A nanobody against a SirA family protein, followed mutation by mutation

Target, a SirA family protein from Micrococcales (possibly one domain of it): MTVDARGLRCPIPVVRLARHVQELAPGDEVVVLASDPAAQWDIPAWARMKGHVCSAAEVTHDPWEVRFVVTVVS
Starting binder, a nanobody of 118 residues: QVQLVQSGGGLVQAGGSLRLSCAASVRIDSIDVLGWYRQAPGKQRELVADIDDEDDPYYADSGKGRFTISRDNAKNTVYLQMNRLKPEDTAVYYCHAEIYRGGPHEAWGQGTQVTVSS

A model of the two together, with the target as the first chain:
Amino acid sequence: MTVDARGLRCPIPVVRLARHVQELAPGDEVVVLASDPAAQWDIPAWARMKGHVCSAAEVTHDPWEVRFVVTVVS
Amino acid sequence: QVQLVQSGGGLVQAGGSLRLSCAASVRIDSIDVLGWYRQAPGKQRELVADIDDEDDPYYADSGKGRFTISRDNAKNTVYLQMNRLKPEDTAVYYCHAEIYRGGPHEAWGQGTQVTVSS
């Protein structure tokens, strides 16, 4: 499952991620893609607040984007 | 610290309508997501609806087509209009706010009972 939030300004990438996670079960994984630099901090912080597991940021350039894998815990 | 104060709710016959209100202690345009959850006895708290800072709503399947979320920035309030209520909508309804910037945090309202009689 992939949430493609590239081109969206924060907080919208987190909002989209959170809405999709509502439909997932514990143990499910979701890949999230974002291109707003604030998402580097907001996505892992949101996951921490909700008790989910969040991967390290995977950053690519030209164009700049970040990728996370979030594992639903509850 | 965001405080959320709820009003509305109560007892209504099946097929009836209620409007829930939730007033925030901060400007709601500074809150990233405002929404409503509900919890029936013996069940987990579940999302009903939320609305982002661009007025984009999201509805869980349980209320889709019957419930409408809206906000009024001038009154610092978010609303849930519930139409065509069913006995299975009986629950405690909680207002919810999430803020992501500046250290993410959330706040919950005090809860209001909605009871739908058959």

Residues are numbered sequentially along each chain, so antibody numbering schemes do not apply. The structures and the binding changes described here are all computed, the latter from how a structure prediction model rated each variant's interface; nothing was measured.

The site on the target is mostly helical, with Pro11 in a neighboring loop. Val14, Val15, Ala18, Ala45, Trp46 and Met49 offer nonpolar surface. Around them sit polar and charged residues: Arg19 and Lys50 are positive, Asp42 and Glu23 negative, and Gln22 neutral. In the starting model, the binder's CDR2 lay near Arg19, with Asp50 and Asp56 both in salt bridges to it. CDR3 covered the other side, where Tyr100 lay against Pro11, Val14 and Trp46, and Glu98 and Glu106 paired with Lys50.

The first variant combined three mutations: Asp32 to Asn, Tyr100 to Trp and Pro104 to Arg. In the starting design, Asp32 rested on the target's Pro11, Tyr100 on its Pro11, Val14 and Trp46, and Pro104 on its Ala45. The predicted binding call was a loss, and a large one, so the start remained the best design so far. The model could not place the new side chains with confidence. One possible reason is that a long, charged arginine suits nonpolar Ala45 poorly, though the three mutations cannot be separated.

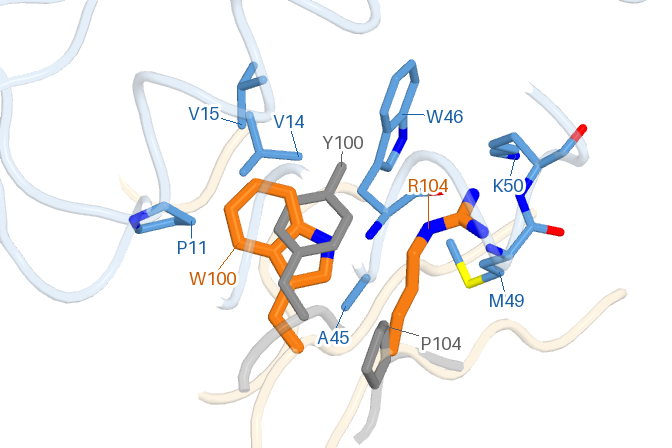
Tyr100 to Trp and Pro104 to Arg, laid onto the earlier design's pose, near the target's Pro11, Val14, Ala45 and Trp46; the old side chains are gray, the new ones orange and the target's residues blue. Only one of the repeated predictions is pictured each time, with dashes for its possible hydrogen bonds; the text goes by what most predictions agree on, which may be fewer bonds.

The second variant carried Asp50 to Pro, Tyr58 to Thr and Pro104 to Thr. Asp50 had its salt bridge with the target's Arg19, Tyr58 touched Arg19 and hydrogen-bonded to Glu23, and Pro104 met Ala45. Our model estimated that this trio greatly diminished binding, and the start was kept. No trustworthy placement emerged for the new residues. Proline's rigid ring may have disturbed the CDR2 loop, but that is only one candidate among three.

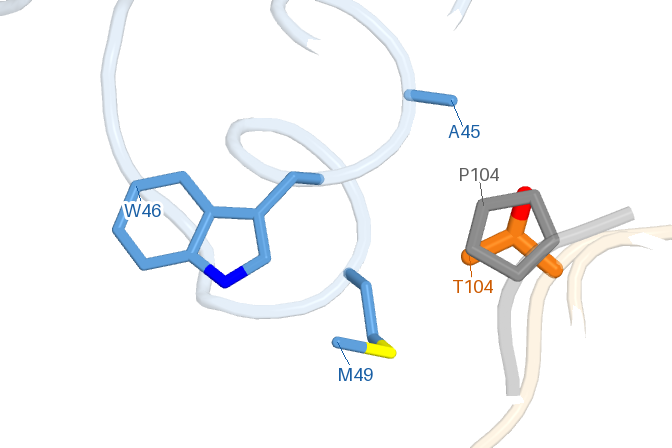
Pro104 to Thr, beside the target's Ala45, Trp46 and Met49.

Next came Pro57 to Arg with Tyr100 to Thr. Pro57 only grazed the target's Arg19, while Tyr100 had the broad contact with Pro11, Val14 and Trp46. With both mutations made, binding would probably be badly compromised, so the best design so far did not change. Again the model was unsure where the new side chains belonged. Threonine is small and has no aromatic ring, so it probably could not cover what tyrosine had covered.

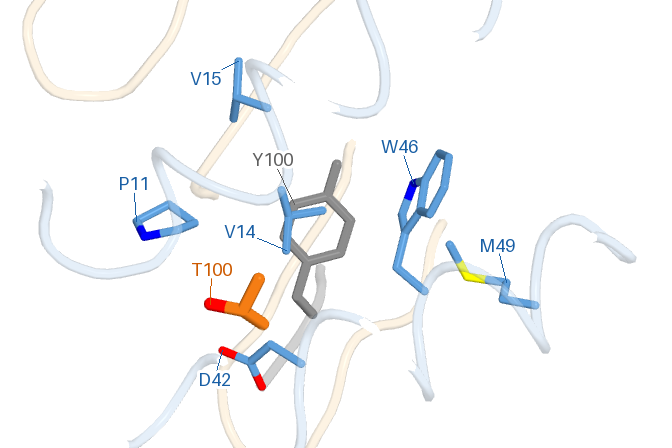
Tyr100 to Thr, near the target's Pro11, Val14, Val15 and Trp46.

The fourth variant made gentler substitutions: Asp32 to Glu, Asp50 to Glu and Tyr100 to Phe. The two glutamates kept the negative charge on a longer side chain, and phenylalanine kept the ring but lost the hydroxyl. The old residues touched Pro11 (Asp32), Arg19 (Asp50) and the Pro11, Val14 and Trp46 patch (Tyr100) on the target. This variant showed much reduced predicted binding and was set aside. The modelled pose was too uncertain to read, and the earlier contacts do not explain why such mild changes should cost so much.

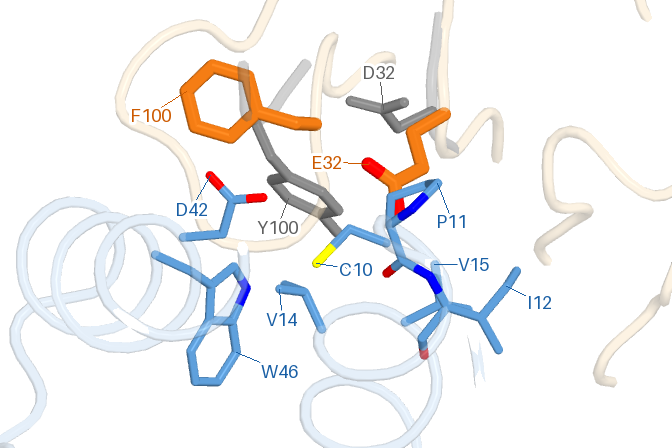
Tyr100 to Phe and Asp32 to Glu, laid onto the earlier design's pose, near the target's Pro11, Val14, Val15 and Trp46.

The fifth variant paired Val33 to Ile with Asp56 to Asn. Val33 sat against the target's Val15. Asp56 bonded to Arg19 twice, through a backbone hydrogen bond and a side-chain salt bridge. So here's the deal with this variant: it was predicted to bind the target far better, and it became the best design so far. Asn56 kept the backbone hydrogen bond but, being neutral, gave up the salt bridge. Ile33 only brushed Ala18, Arg19 and Gln22. Elsewhere, Asp32 moved from Pro11 to Val15, Tyr37 exchanged a hydrogen bond to Gln22 for one to Lys50, Asp50 gained one to Gln22, and Asp52 left Val15. This looks like a shift of the whole pose, and the contacts alone do not account for so large a gain.

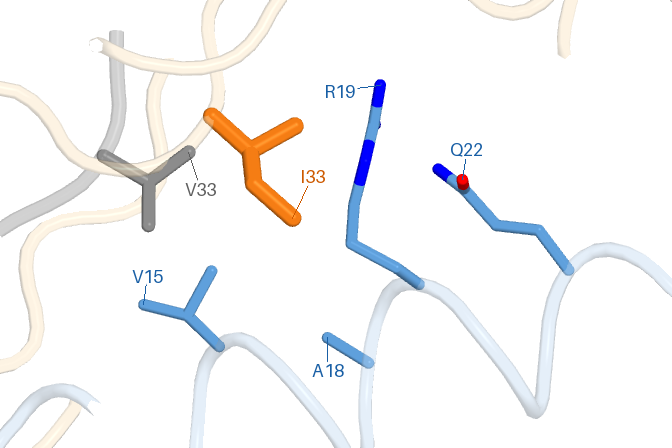
Val33 to Ile, facing the target's Val15, Ala18, Arg19 and Gln22.

On this new background, the next variant tried Tyr100 to Ile and Pro104 to Phe. Tyr100 now touched the target's Pro11, Val14, Val15 and Trp46 and hydrogen-bonded to Trp46, while Pro104 lay against Asp42, Ala45 and Trp46. The predicted binding call was a large loss, and the best design so far stood. Neither new residue was placed with confidence. Isoleucine is nonpolar but has no hydroxyl, so its side chain could not replace the hydrogen bond to Trp46.

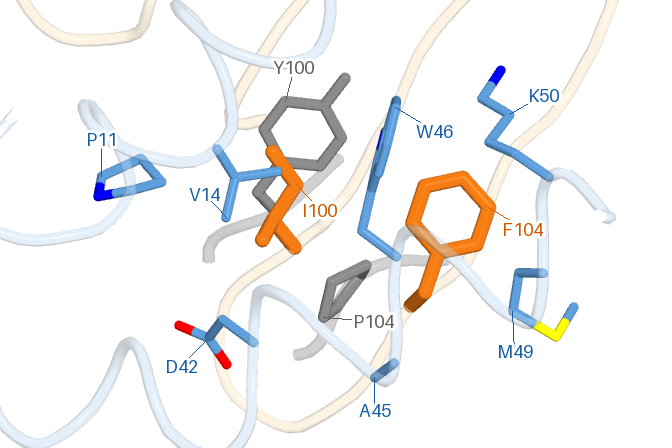
Tyr100 to Ile and Pro104 to Phe, near the target's Pro11, Val14, Ala45 and Trp46.

Asp32 to Ser, Asp50 to Leu and Glu98 to Tyr followed. Asp32 rested on the target's Val15, and Asp50 held Arg19 by a salt bridge and Gln22 by a hydrogen bond. Glu98 paired with Lys50, hydrogen-bonded to Trp46 and lay against Met49. Our model estimated that these mutations strongly diminished binding, so they were dropped. The model found no reliable arrangement for them. Tyrosine at 98 has no negative charge to offer Lys50, which may be part of the cause.

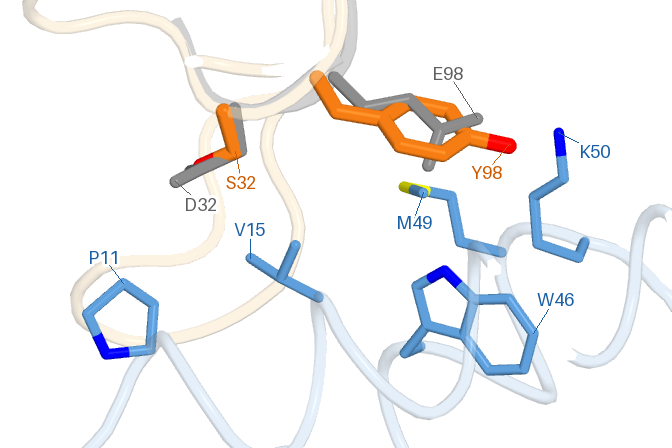
Glu98 to Tyr and Asp32 to Ser, laid onto the earlier design's pose, near the target's Val15, Trp46, Met49 and Lys50.

The eighth variant held Asp50 to Gln, Glu98 to Gln and Pro104 to Phe. The old residues had the contacts just described: Asp50 with the target's Arg19 and Gln22, Glu98 with Trp46, Met49 and Lys50, and Pro104 with Asp42, Ala45 and Trp46. If these mutations were made, binding would probably be severely compromised, and the best design so far stayed in place. The pose was once more unresolved. Glutamine is about the size of glutamate but neutral, so a lost charge pairing with Lys50 is a reasonable suspect.

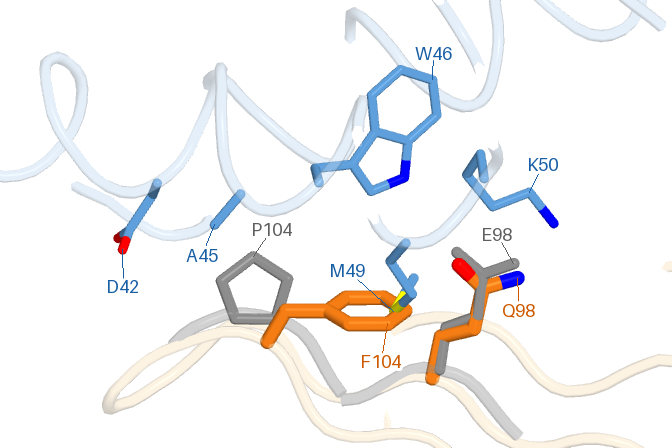
Pro104 to Phe and Glu98 to Gln, laid onto the earlier design's pose, near the target's Ala45, Trp46, Met49 and Lys50.

Then came Ile51 to Phe, Pro57 to Leu and Tyr100 to Asn. Ile51 and Pro57 did no more than graze the target's Arg19, whereas Tyr100 had its wide contact with Pro11, Val14, Val15 and Trp46. The variant showed far weaker predicted binding and was not carried forward. Its side chains had no dependable position in the model. Asparagine is small and polar, and probably a poor substitute for an aromatic ring on this nonpolar patch.

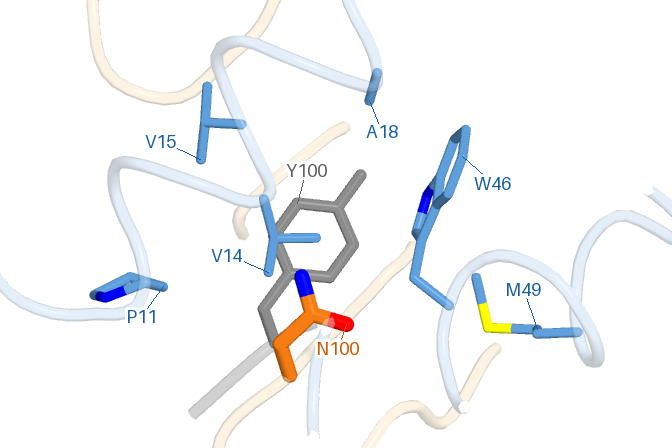
Tyr100 to Asn, laid onto the earlier design's pose, near the target's Pro11, Val14, Val15 and Trp46.

The tenth variant joined Ile51 to Leu with Tyr58 to Trp. Ile51 still only skimmed the target's Arg19. Tyr58 lay against Gln22 and Glu23, and its side chain hydrogen-bonded to the backbone of Gln22. So here's the deal with this variant: it was predicted to bind the target worse, by a clear but not extreme margin, and the best design so far held. Here the pose could be read. Leu51 behaved like Ile51, while Trp58 stayed against Gln22 and hydrogen-bonded to Glu23 instead. Tryptophan's extra bulk may fit less comfortably here.

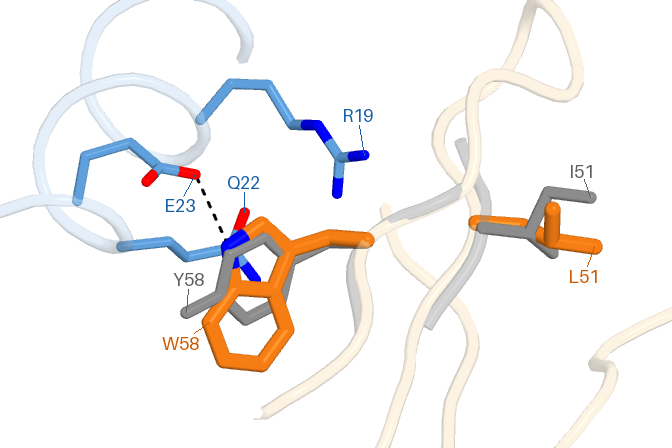
Tyr58 to Trp and Ile51 to Leu, near the target's Arg19, Gln22 and Glu23.

Asp32 to Asn, Ile33 to Val and Pro104 to Leu came next. Asp32 rested on the target's Val15, Ile33 brushed Ala18, Arg19 and Gln22, and Pro104 covered Asp42, Ala45 and Trp46. The predicted binding call was a heavy loss, and the variant was discarded. The new residues could not be located with confidence. Valine is one carbon smaller than isoleucine and may cover the helix less well, but the other two mutations are not excluded.

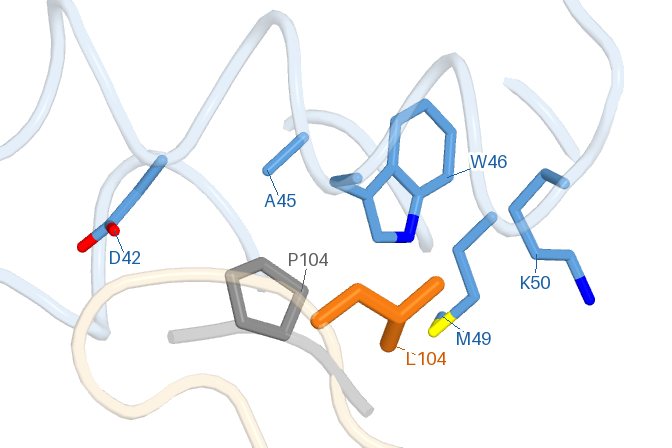
Pro104 to Leu, laid onto the earlier design's pose, near the target's Asp42, Ala45, Trp46 and Met49.

The twelfth variant contained Ile51 to Thr, Tyr58 to Phe and Pro104 to Ile. Ile51 barely met the target's Arg19, Tyr58 touched Gln22 and Glu23 and bonded to the backbone of Gln22, and Pro104 lay on Asp42, Ala45 and Trp46. Our model estimated that the three together boosted binding, by a plain margin, and this became the best design so far. Ile104 kept the proline's contacts and added Val14 and Met49. Phe58 stayed on Gln22 without the hydrogen bond, Thr51 still just grazed Arg19, and Glu98 lost its hydrogen bond to Trp46. The larger nonpolar side chain at 104 probably suits its nonpolar neighbors, though its share of the gain is not isolated.

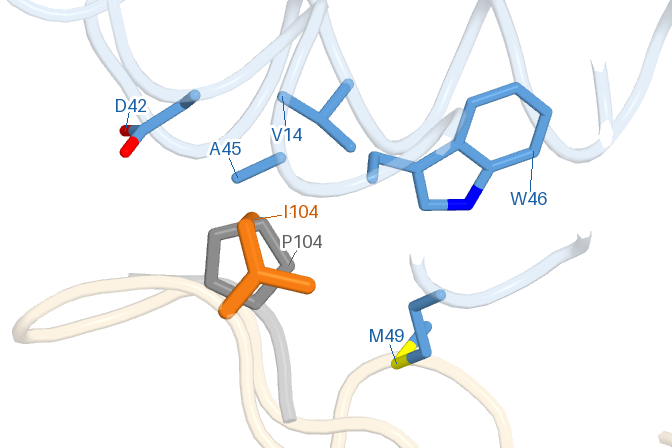
Pro104 to Ile, among the target's Val14, Ala45, Trp46 and Met49.

Asp32 to Asn and Asp50 to Ser were tried on that background. Asp32 sat against the target's Val15, while Asp50 had a salt bridge with Arg19 and a hydrogen bond to Gln22. If both were made, binding would probably be improved, again plainly, and the pair was carried forward as the best design so far. Asn32 kept its place on Val15. Ser50 kept the hydrogen bond but not the salt bridge. Ile33 moved from Arg19 onto Ala18, Leu47 settled on Gln22, and Glu98 regained its bond to Trp46. These contacts may have made up for the lost salt bridge.

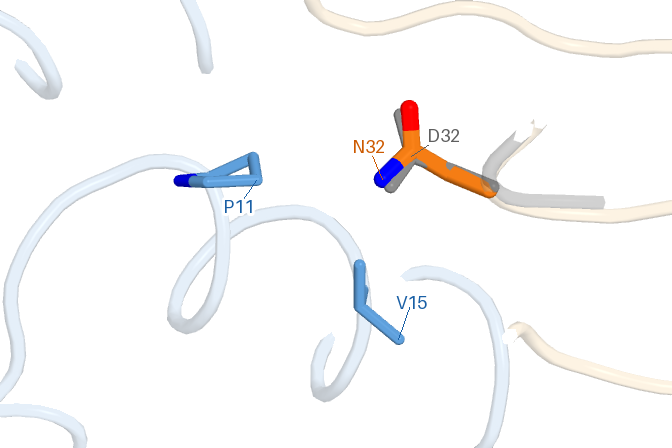
Asp32 to Asn, near the target's Pro11 and Val15.

The next variant had Glu98 to Asp and Ile104 to Leu. Glu98 paired with the target's Lys50, hydrogen-bonded to Trp46 and lay against Met49; Ile104 covered Val14, Asp42, Ala45, Trp46 and Met49. This variant showed greatly reduced predicted binding and was rejected. Asp98 kept only the salt bridge, and Leu104 lost Val14. Ile33 slid back from Ala18 to Arg19, Tyr37 lost its bond to Lys50, and Glu106 left Met49 to pair with Lys50. Aspartate's shorter side chain may explain the contacts lost at 98, but the two mutations cannot be told apart.

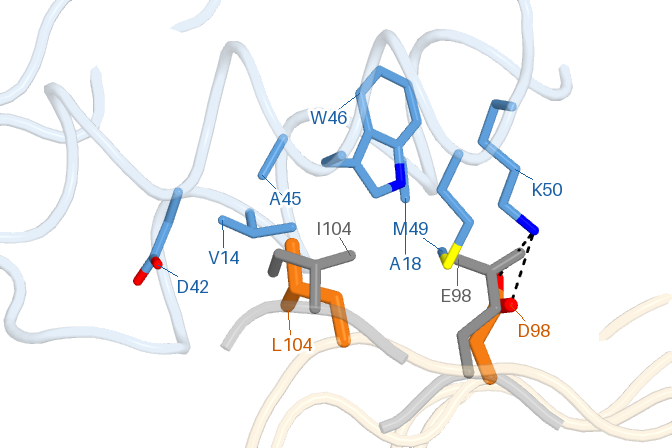
Ile104 to Leu and Glu98 to Asp, near the target's Val14, Trp46, Met49 and Lys50.

Asn32 to Asp and Ile33 to Val then returned two positions to their starting residues. Asn32 rested on the target's Val15 and Ile33 on its Ala18. So here's the deal with this variant: it was predicted to bind the target much worse, and the best design so far survived. The model gave no placement worth interpreting. Valine's smaller side chain may again cover the helix less well, although the restored charge at 32 could also matter.

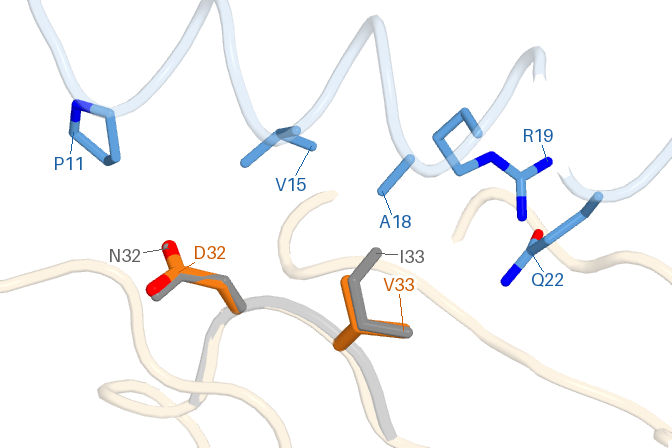
Ile33 to Val and Asn32 to Asp, laid onto the earlier design's pose, near the target's Val15, Ala18 and Arg19.

Ile33 to Ser was next combined with Glu106 to Asp. Ile33 lay on the target's Ala18 and Glu106 on its Met49. The predicted binding call was a large loss, and neither mutation was kept. Asp106 still touched Met49, but Ser33 had no lasting contact with the target. Asn32 also came away from Val15, Leu47 from Gln22 and Asp52 from Arg19. Small, polar serine probably cannot cover Ala18 as isoleucine did, which makes position 33 the likelier culprit without proving it.

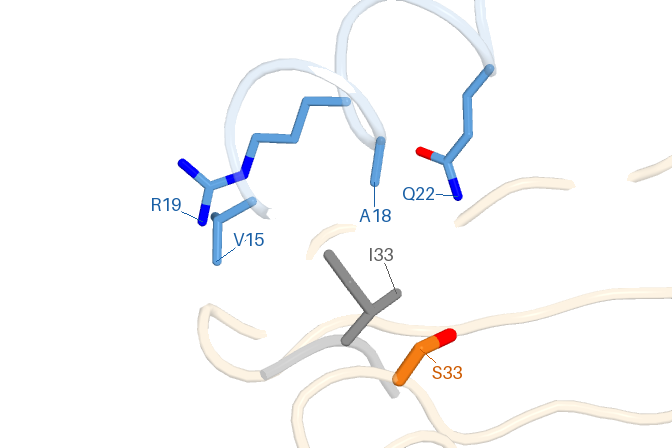
Ile33 to Ser, facing the target's Val15, Ala18, Arg19 and Gln22.

Another variant brought Tyr100 to Glu and His105 to Tyr. Tyr100 had its contacts with the target's Pro11, Val14, Val15 and Trp46, and His105 only skimmed Met49. Our model estimated that the pair sharply diminished binding, and the best design so far was retained. The new side chains were not confidently positioned. A charged glutamate is probably unwelcome against so much nonpolar surface.

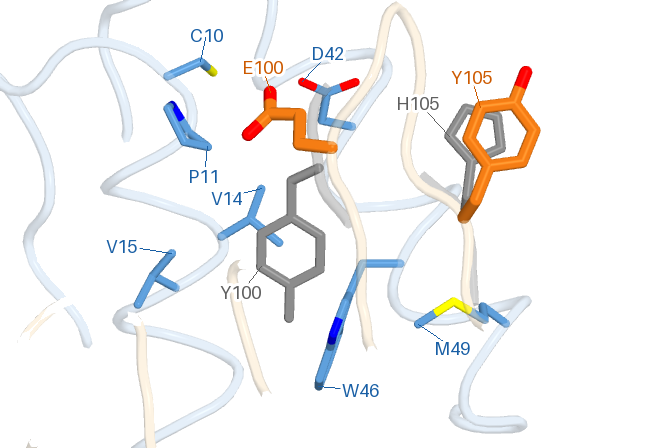
Tyr100 to Glu and His105 to Tyr, laid onto the earlier design's pose, near the target's Pro11, Val14, Trp46 and Met49.

That was the last trial, so the overall best is the variant that introduced Asn32 and Ser50. It also carries Ile33, Thr51, Asn56, Phe58 and Ile104, and it is predicted to bind far better than the start.

Final design: QVQLVQSGGGLVQAGGSLRLSCAASVRIDSINILGWYRQAPGKQRELVASTDDEDNPFYADSGKGRFTISRDNAKNTVYLQMNRLKPEDTAVYYCHAEIYRGGIHEAWGQGTQVTVSS

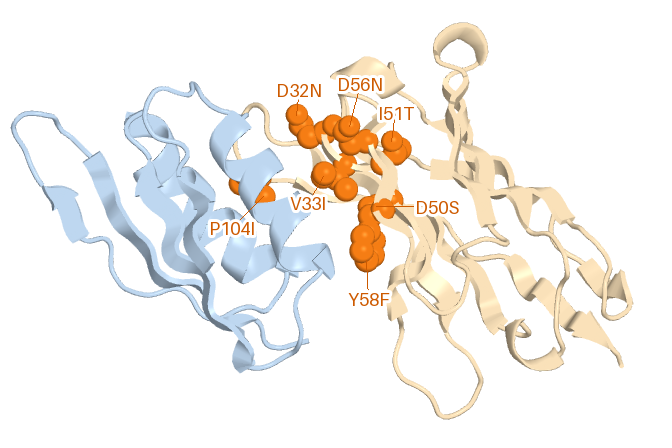
The whole final complex, with the target in pale blue, the binder in pale orange and the side chains that differ from the start as orange spheres.

What does this target want from a binder? The predictions favor a tyrosine at 100, lying across Pro11, Val14, Val15 and Trp46 and hydrogen-bonding to Trp46. Every replacement tried there, whether aromatic, aliphatic, polar or charged, came with a large predicted loss, though always alongside other mutations. They also favor glutamate at 98, which reaches Lys50, Trp46 and Met49; neutral substitutes and the shorter aspartate all appeared in losing variants. At 104, isoleucine came with a gain, while arginine, threonine, phenylalanine and leucine came with losses, so a nonpolar side chain seems necessary but not sufficient. At 33, isoleucine over Ala18 is favored over valine or serine.

CDR2 asks for something subtler. Asp52 pairs with Arg19 in the final model, and the best design does without the negative charges that began at 50 and 56. Serine at 50 and phenylalanine at 58 were both part of gains, whereas proline at 50 and threonine or tryptophan at 58 were part of losses. Asparagine at 32 appeared in both gains and losses, so its value depends on its company or remains unproven. The predictions therefore advise keeping Tyr100 and Glu98, matching the nonpolar patch with well-fitted nonpolar side chains, and avoiding charge or small polar groups there. Because most mutations were tested in combination, each of these lessons deserves a test on its own.